# Shaping a nanobody against single-stranded DNA-binding protein

An exposed phenylalanine, set among arginines and lysines, marked this site on the single-stranded DNA-binding protein of Gammaproteobacteria. The binder was a nanobody of 119 residues.

Target sequence: MAGINKVIIVGRLGNDPELRTMPNGDSVAKISVATSTEWTDKVSGDKKQATEWHSIIAFRNLADIIGKYLKKGSQVYVEGKLRTRKWQAQDGTDRWTTEIIATG

Starting nanobody: QVQLAETGGGLVQPGGARTLSCAASESISNFEVMGWYRQAPGKPRELVAEIDVGGNIKYGDSLKGRFTISRDNAANTVNLQMNNLAPEDTALYYCNAVMWGGDDLPNYWGQGTQVTVSS

Predicted structure:
Amino acid sequence: MAGINKVIIVGRLGNDPELRTMPNGDSVAKISVATSTEWTDKVSGDKKQATEWHSIIAFRNLADIIGKYLKKGSQVYVEGKLRTRKWQAQDGTDRWTTEIIATG
Amino acid sequence: QVQLAETGGGLVQPGGARTLSCAASESISNFEVMGWYRQAPGKPRELVAEIDVGGNIKYGDSLKGRFTISRDNAANTVNLQMNNLAPEDTALYYCNAVMWGGDDLPNYWGQGTQVTVSS
């Protein structure tokens, strides 16, 4: 089954990158990136703004670049794919998290 | 708790082939990276192959071309096809899975499956 799973965002980091090391020594990085959308409310005429936070995971060389060059407040262009994973909260309920797996 | 189970090991003659399979107790799509490592007696554990959730594959330095890793989402397994096996491939082969969890990067290991290459 073929399809397109592509995400492109430009936004700013909310925190410094989180870096971790895989068993083979390669890096994994996680960043939280904010994007903002603006519109005019149809009823009031007021300008409105919404911020969306994106969790982005990167591996190996890309993770190293992220850790070396990005910090809180950095603007970034990211291409990647969406991935949703299931996990279990402390109360035993199932939870679902959607993340971007960076490709560049 | 995540559990990984390896199958497919055993005795193989030189030049032979084997497919190792790693089954996981939860969806393999939940892990950031899954892969295979091996440890021969008296040697450090080394990467054989790994596949990340995005589909990118990395092989160990000396293993490219003879070994192929693949993900089977329907079977919920990560498989290692090993071809043209040689005595130096004799080792205990471990499945590994890496997950981003909170402030941590927990990783999980199977118990290992022995592959022995001898004439």

All structures and outcomes here were computed predictions about the interface, not measurements. Numbering runs sequentially along each chain, without an antibody scheme.

The phenylalanine, target F59, lay against the nanobody's CDR1 and CDR2 loops, while CDR3 reached toward target R20 and K30. Each trial changed the current lead, initially the starting nanobody.

## 1. S29G/N30S/L105F

The thing to know about S29G/N30S/L105F is that it weakened the predicted interaction. Binder S29 had grazed target R83, N30 had rested on target R85 and K86, and L105 on target R20 and V28. The variant could not be placed reliably, leaving the responsible change unknown.

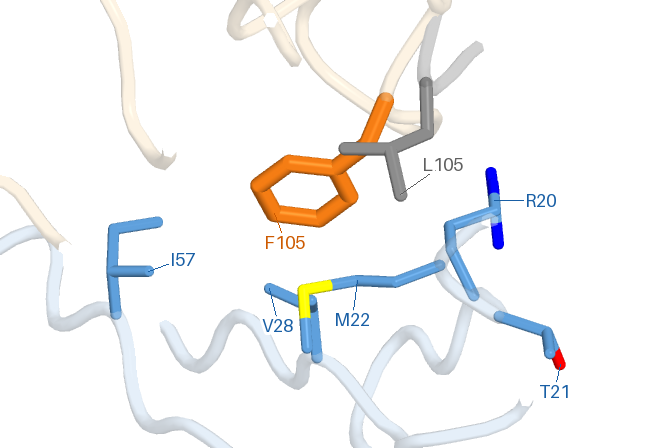
L105F overlaid on the earlier design's pose near target R20 and V28, with the old side chain gray, the new one orange and target residues blue. Only one of the repeated predictions is pictured each time, with dashes for its possible hydrogen bonds; a bond that most other predictions lack is treated as absent in the text.

## 2. N107I

As a variant of the current lead, N107I was predicted to bind about equally well. Both side chains at this CDR3 position leaned on target P23, suggesting that the amide was dispensable. Binder V98 lost its packing against the same proline, and the change was not kept.

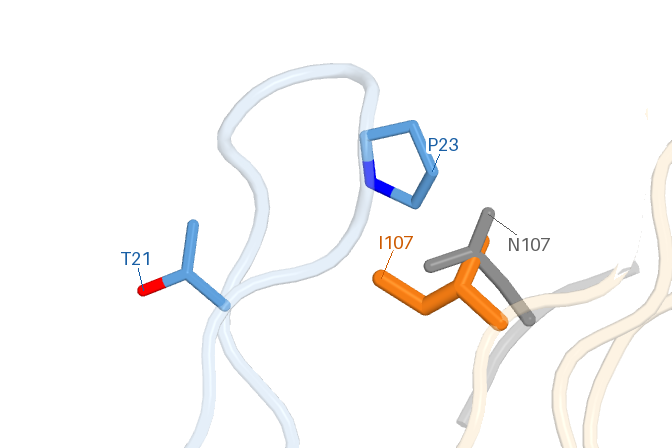
N107I beside target T21 and P23.

## 3. E50W

The E50W variant's modelled binding underperformed the current lead's. In CDR2, E50 had hydrogen-bonded to target N24 and formed a salt bridge with target R60. No dependable pose emerged, perhaps because tryptophan was too bulky for this polar spot.

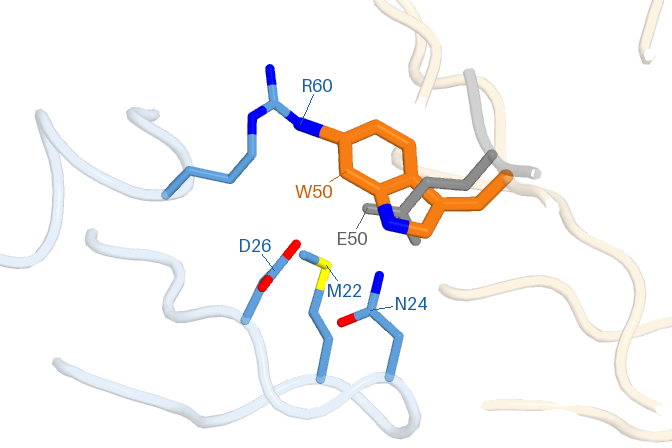
E50W among target N24, D26 and R60.

## 4. E32M/V33T/N56S

With E32M/V33T/N56S, predicted affinity decreased relative to the current lead. Binder E32 and V33 had both lain against target F59, with E32 also pairing with target R83, while N56 had only brushed target R60. Removing a charge and adding a hydroxyl near the aromatic ring may have hurt, but the variant's placement was uncertain.

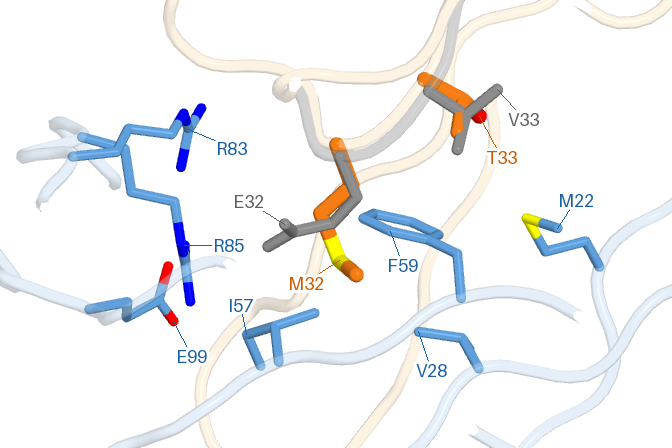
E32M and V33T near target M22, F59 and R83.

## 5. V33L

V33L weakened the modelled interaction. This CDR1 valine had nestled against target M22 and F59, and leucine gave no trustworthy pose. Since both are hydrophobic, valine's compact shape probably mattered.

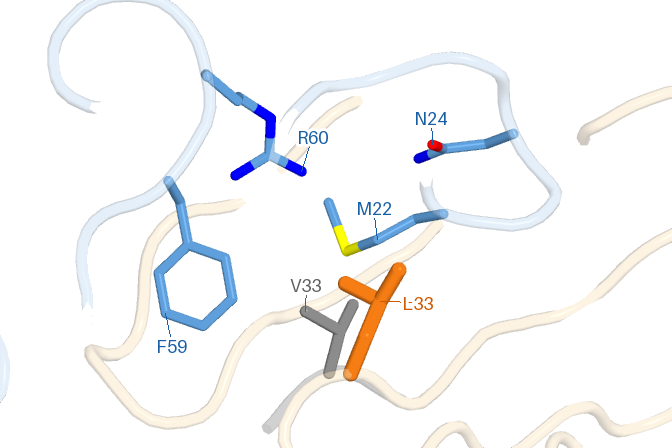
V33L beside target M22 and F59.

## 6. S29W/D52A/G54D

S29W/D52A/G54D was expected to be about as effective a binder as the current lead. W29 gained a backbone hydrogen bond to target R83. However, A52 gave up packing on target F59 and a salt bridge to target R60, and D54 lost glycine's backbone bond to target K81. Gains and losses may have cancelled, and the lead stayed unchanged.

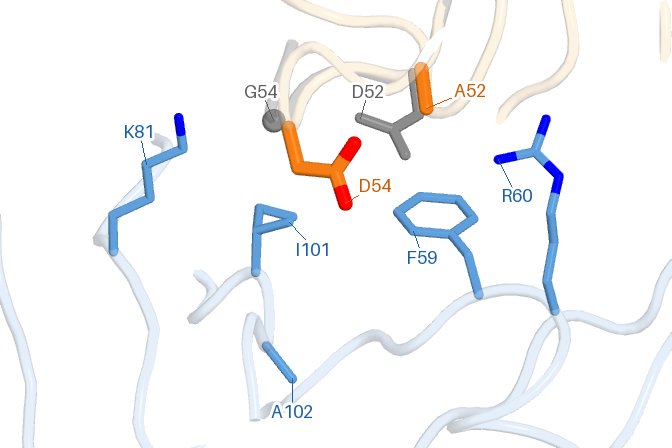
G54D and D52A near target F59, R60 and K81.

## 7. D52L/V98P/D103V

Predicted binding of D52L/V98P/D103V fell short of the current lead's. Binder D52 had paired with target R60, V98 had touched target P23, and D103 had made a backbone hydrogen bond to target R20. Lost charge or a proline distorting CDR3 could have been responsible, though there was no reliable pose to inspect.

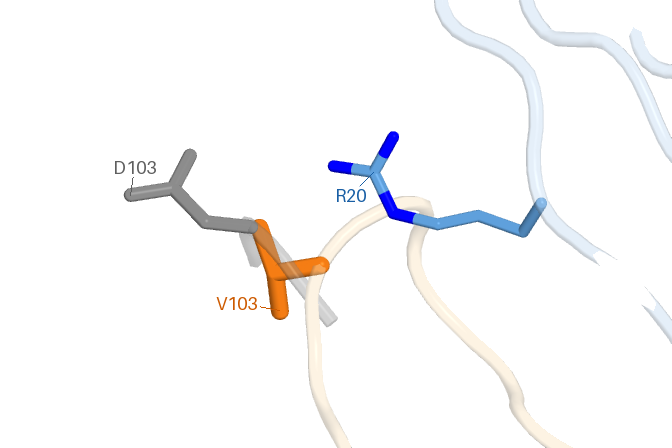
D103V overlaid on the earlier design's pose beside target R20.

## 8. S29H/E32V/W100Y

With S29H/E32V/W100Y, computed affinity dropped below the current lead's. Binder S29 had made little contact, but E32 had paired with target R83, and W100 in CDR3 had spread across target E18, R20, V28, A29 and K30. The new contacts were uncertain; the smaller ring and the missing acid were both plausible causes.

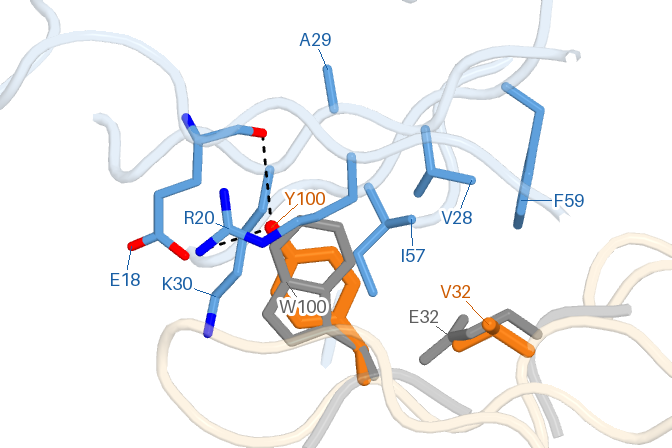
W100Y and E32V with target R20, V28, K30 and F59.

## 9. D52E

The thing to know about D52E is that it strengthened the predicted interaction. Like aspartate, glutamate lay against target F59 and formed a salt bridge with target R60. Elsewhere, binder K58 came near that like-charged arginine, and V98 loosened from target P23. These contacts did not explain the gain, although an extra methylene may have let the acid reach its partner more comfortably. This variant became the current lead.

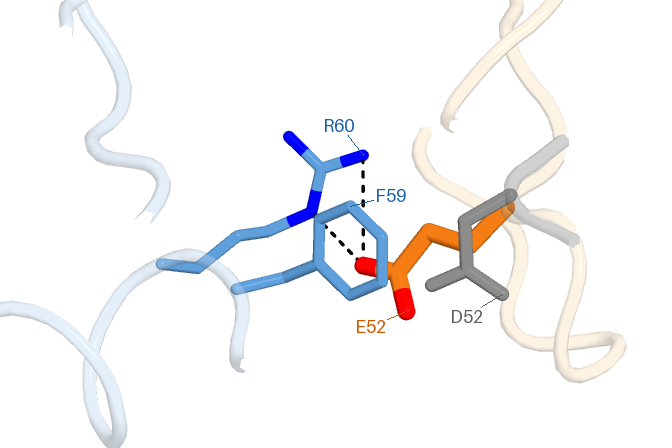
D52E beside target F59 and R60.

## 10. F31Q/E52V/W100M

As a variant of the current lead, F31Q/E52V/W100M was a far weaker predicted binder. F31 had only skimmed target R83, but the other changes removed the acid facing target R60 and the broad ring of CDR3. Either loss could have mattered, and no credible pose was found.

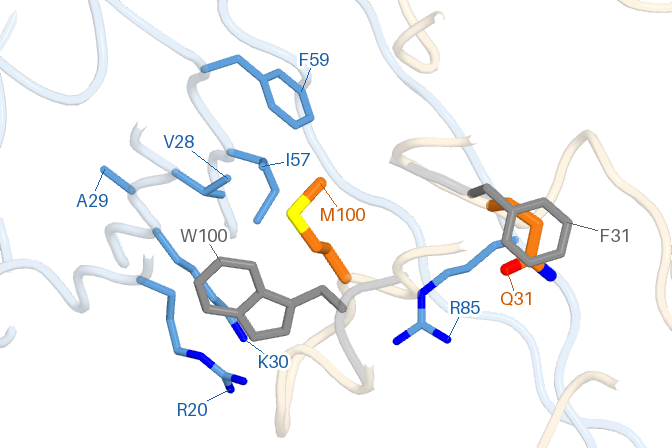
W100M and F31Q near target R20, K30, F59 and R85.

## 11. E50L/K58L/D103E

The E50L/K58L/D103E variant's modelled binding paralleled the current lead's. The CDR2 leucines gave up salt bridges to target R60 and D26, though L58 still rested on the arginine, and E103 kept the backbone bond to target R20. Each change also removed a close approach between like charges, which may have compensated. None was carried forward.

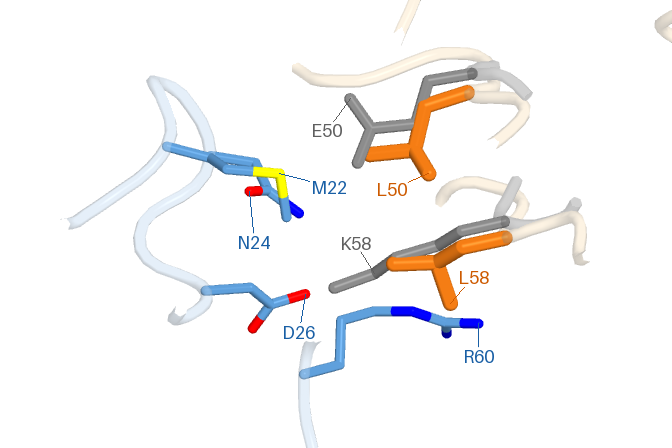
K58L and E50L near target N24, D26 and R60.

## 12. V98L

With V98L, predicted affinity roughly matched the current lead's. This CDR3 residue traded a glancing contact with target P23 for equally faint ones with target M22 and V28. The lead retained valine.

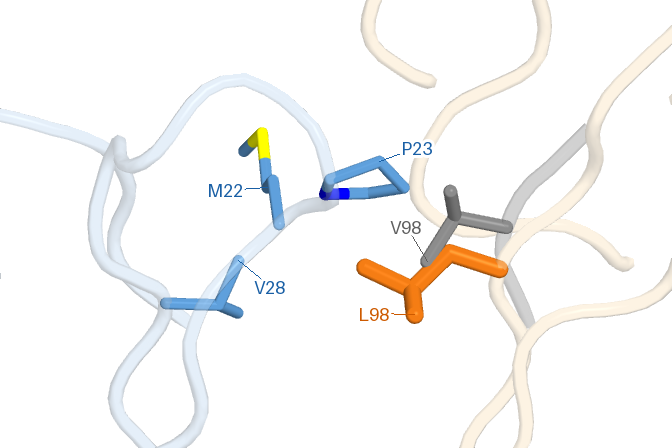
V98L near target M22, P23 and V28.

## 13. N30W

N30W greatly weakened the computed interaction. The CDR1 asparagine had sat against target R85, and the variant had no dependable placement. A large indole probably could not fit so close to the target strand.

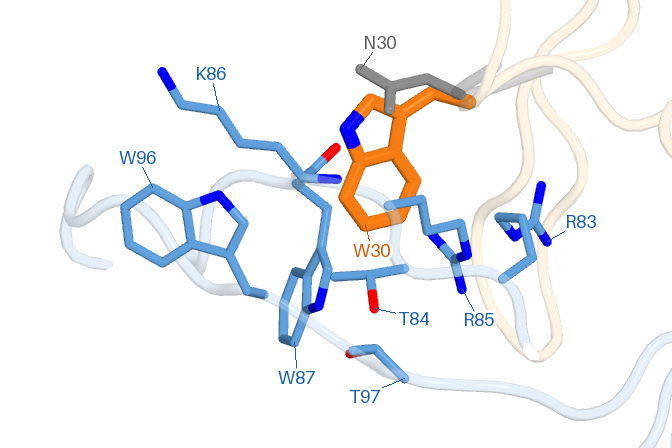
N30W overlaid on the earlier design's pose near target R83, R85 and K86.

## 14. S29Y/D103P/N107L

S29Y/D103P/N107L was modelled as a much weaker binder than the current lead. S29 and D103 had made backbone hydrogen bonds to target R83 and R20, respectively, and N107 had met target P23. Proline restricts the backbone and lacks an amide hydrogen, making it a reasonable suspect, but the pose was uncertain and the change was not tested alone.

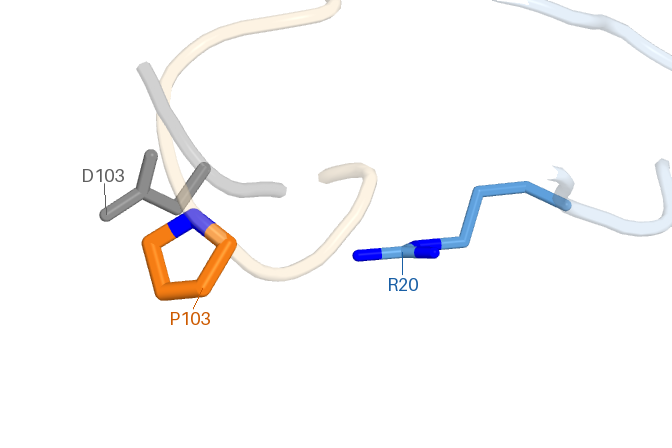
D103P beside target R20.

## 15. N30D/G54L/V98L

The N30D/G54L/V98L variant's predicted binding outperformed the current lead's. D30 lay against target R85 and K86, a positive neighbourhood suited to an acid, and made hydrogen bonds involving backbone atoms with target R83 and K86. L54 replaced glycine's backbone bond with packing against target K81 and I101, whose hydrocarbon portions can accommodate leucine. L98 settled on target M22.

Elsewhere, binder Y37 and G102 gained hydrogen bonds, while V33 and W100 shed some packing. V98L alone had been neutral, suggesting that the gain needed at least one of the other changes. All three were carried forward.

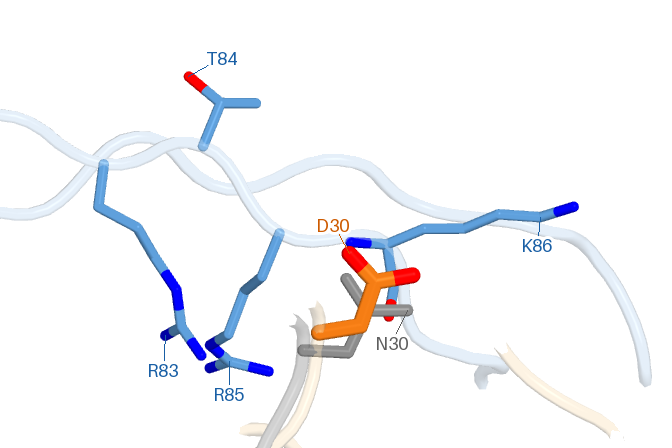
N30D alongside target R83, T84, R85 and K86.

## 16. F31L/E50D/I57K

With F31L/E50D/I57K, computed affinity increased relative to the current lead. The shorter D50 kept the salt bridge to target R60 and lost the hydrogen bond to target N24, but no longer sat close to target D26, possibly easing repulsion. L31 lost a backbone bond to target R83, binder K57 made no lasting contact, and W100 shifted its packing from target V28 to R85. No single change could be credited, and all three entered the current lead.

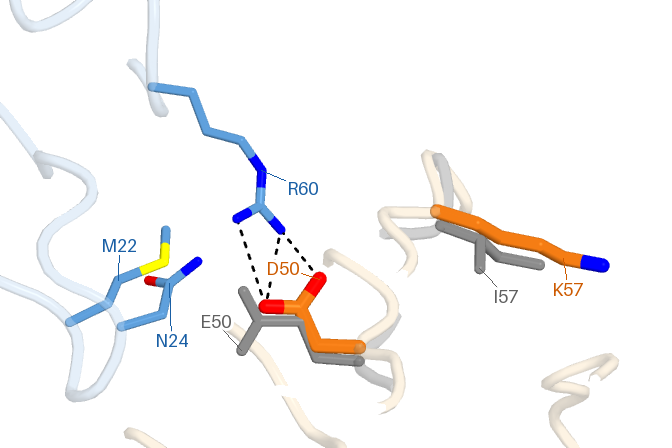
E50D and I57K with target M22, N24 and R60.

## 17. L54R/N96L/G102S

The thing to know about L54R/N96L/G102S is that it sharply weakened the predicted interaction. R54 stayed on target I101 and bonded to the backbone of target A102, but lost the packing against target K81. In CDR3, L96 gained packing on target P23, while S102 made no stable contact. Adding positive charge near a lysine may have been costly, though the contacts did not account for so large a drop. The changes were discarded.

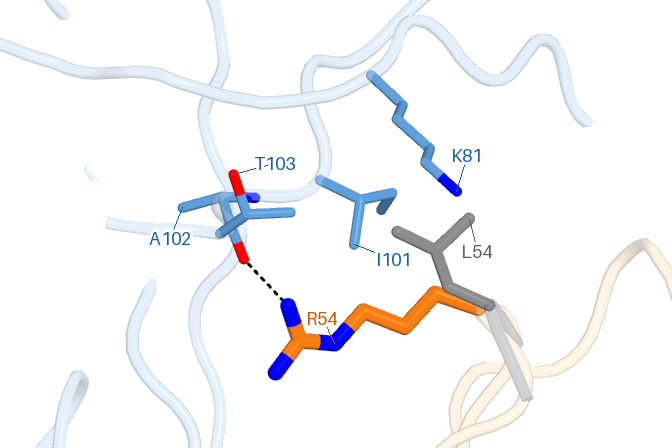
L54R near target K81, I101 and A102.

## The final design

The best design came from trial 16 and carried N30D/F31L/E50D/D52E/G54L/I57K/V98L. Its predicted binding was far better than the starting nanobody's, and its interface was modelled with confidence.

Final sequence: QVQLAETGGGLVQPGGARTLSCAASESISDLEVMGWYRQAPGKPRELVADIEVLGNKKYGDSLKGRFTISRDNAANTVNLQMNNLAPEDTALYYCNALMWGGDDLPNYWGQGTQVTVSS

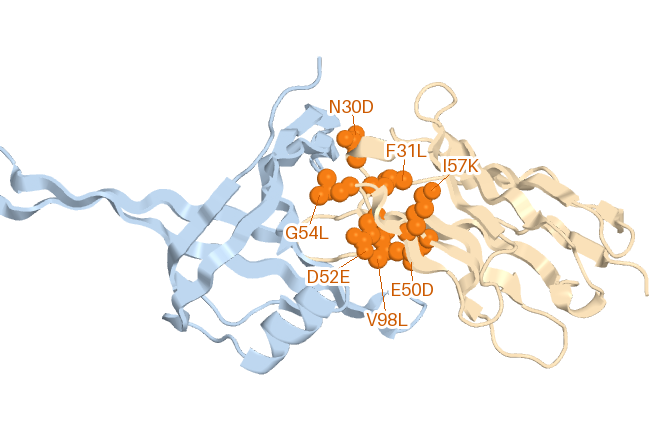
The whole final complex, with the target pale blue, the binder pale orange and side chains that differ from the start as orange spheres.

## What this target wants from a binder

The predictions favored acids facing the target's basic residues: binder D30 by target R85 and K86, E32 at target R83, and D50 and E52 at target R60. Length mattered at binder position 52, where glutamate gave the only gain traced to a single change.

They also favored fitted hydrophobic contacts, with a compact V33 on target F59, L54 on target K81 and I101, and L98 on target M22. Binder W100 covered target K30, I57 and R85, although its replacement was never tested alone. The unvaried V53 lay on target F59, and framework residues Y37, L47 and W109 surrounded target P23 and N24.

The predictions disfavored tryptophan at binder positions 30 and 50, and even leucine at 33. Evidence from combined changes argued more tentatively against removing E32 or W100, putting proline in CDR3, or placing arginine at 54.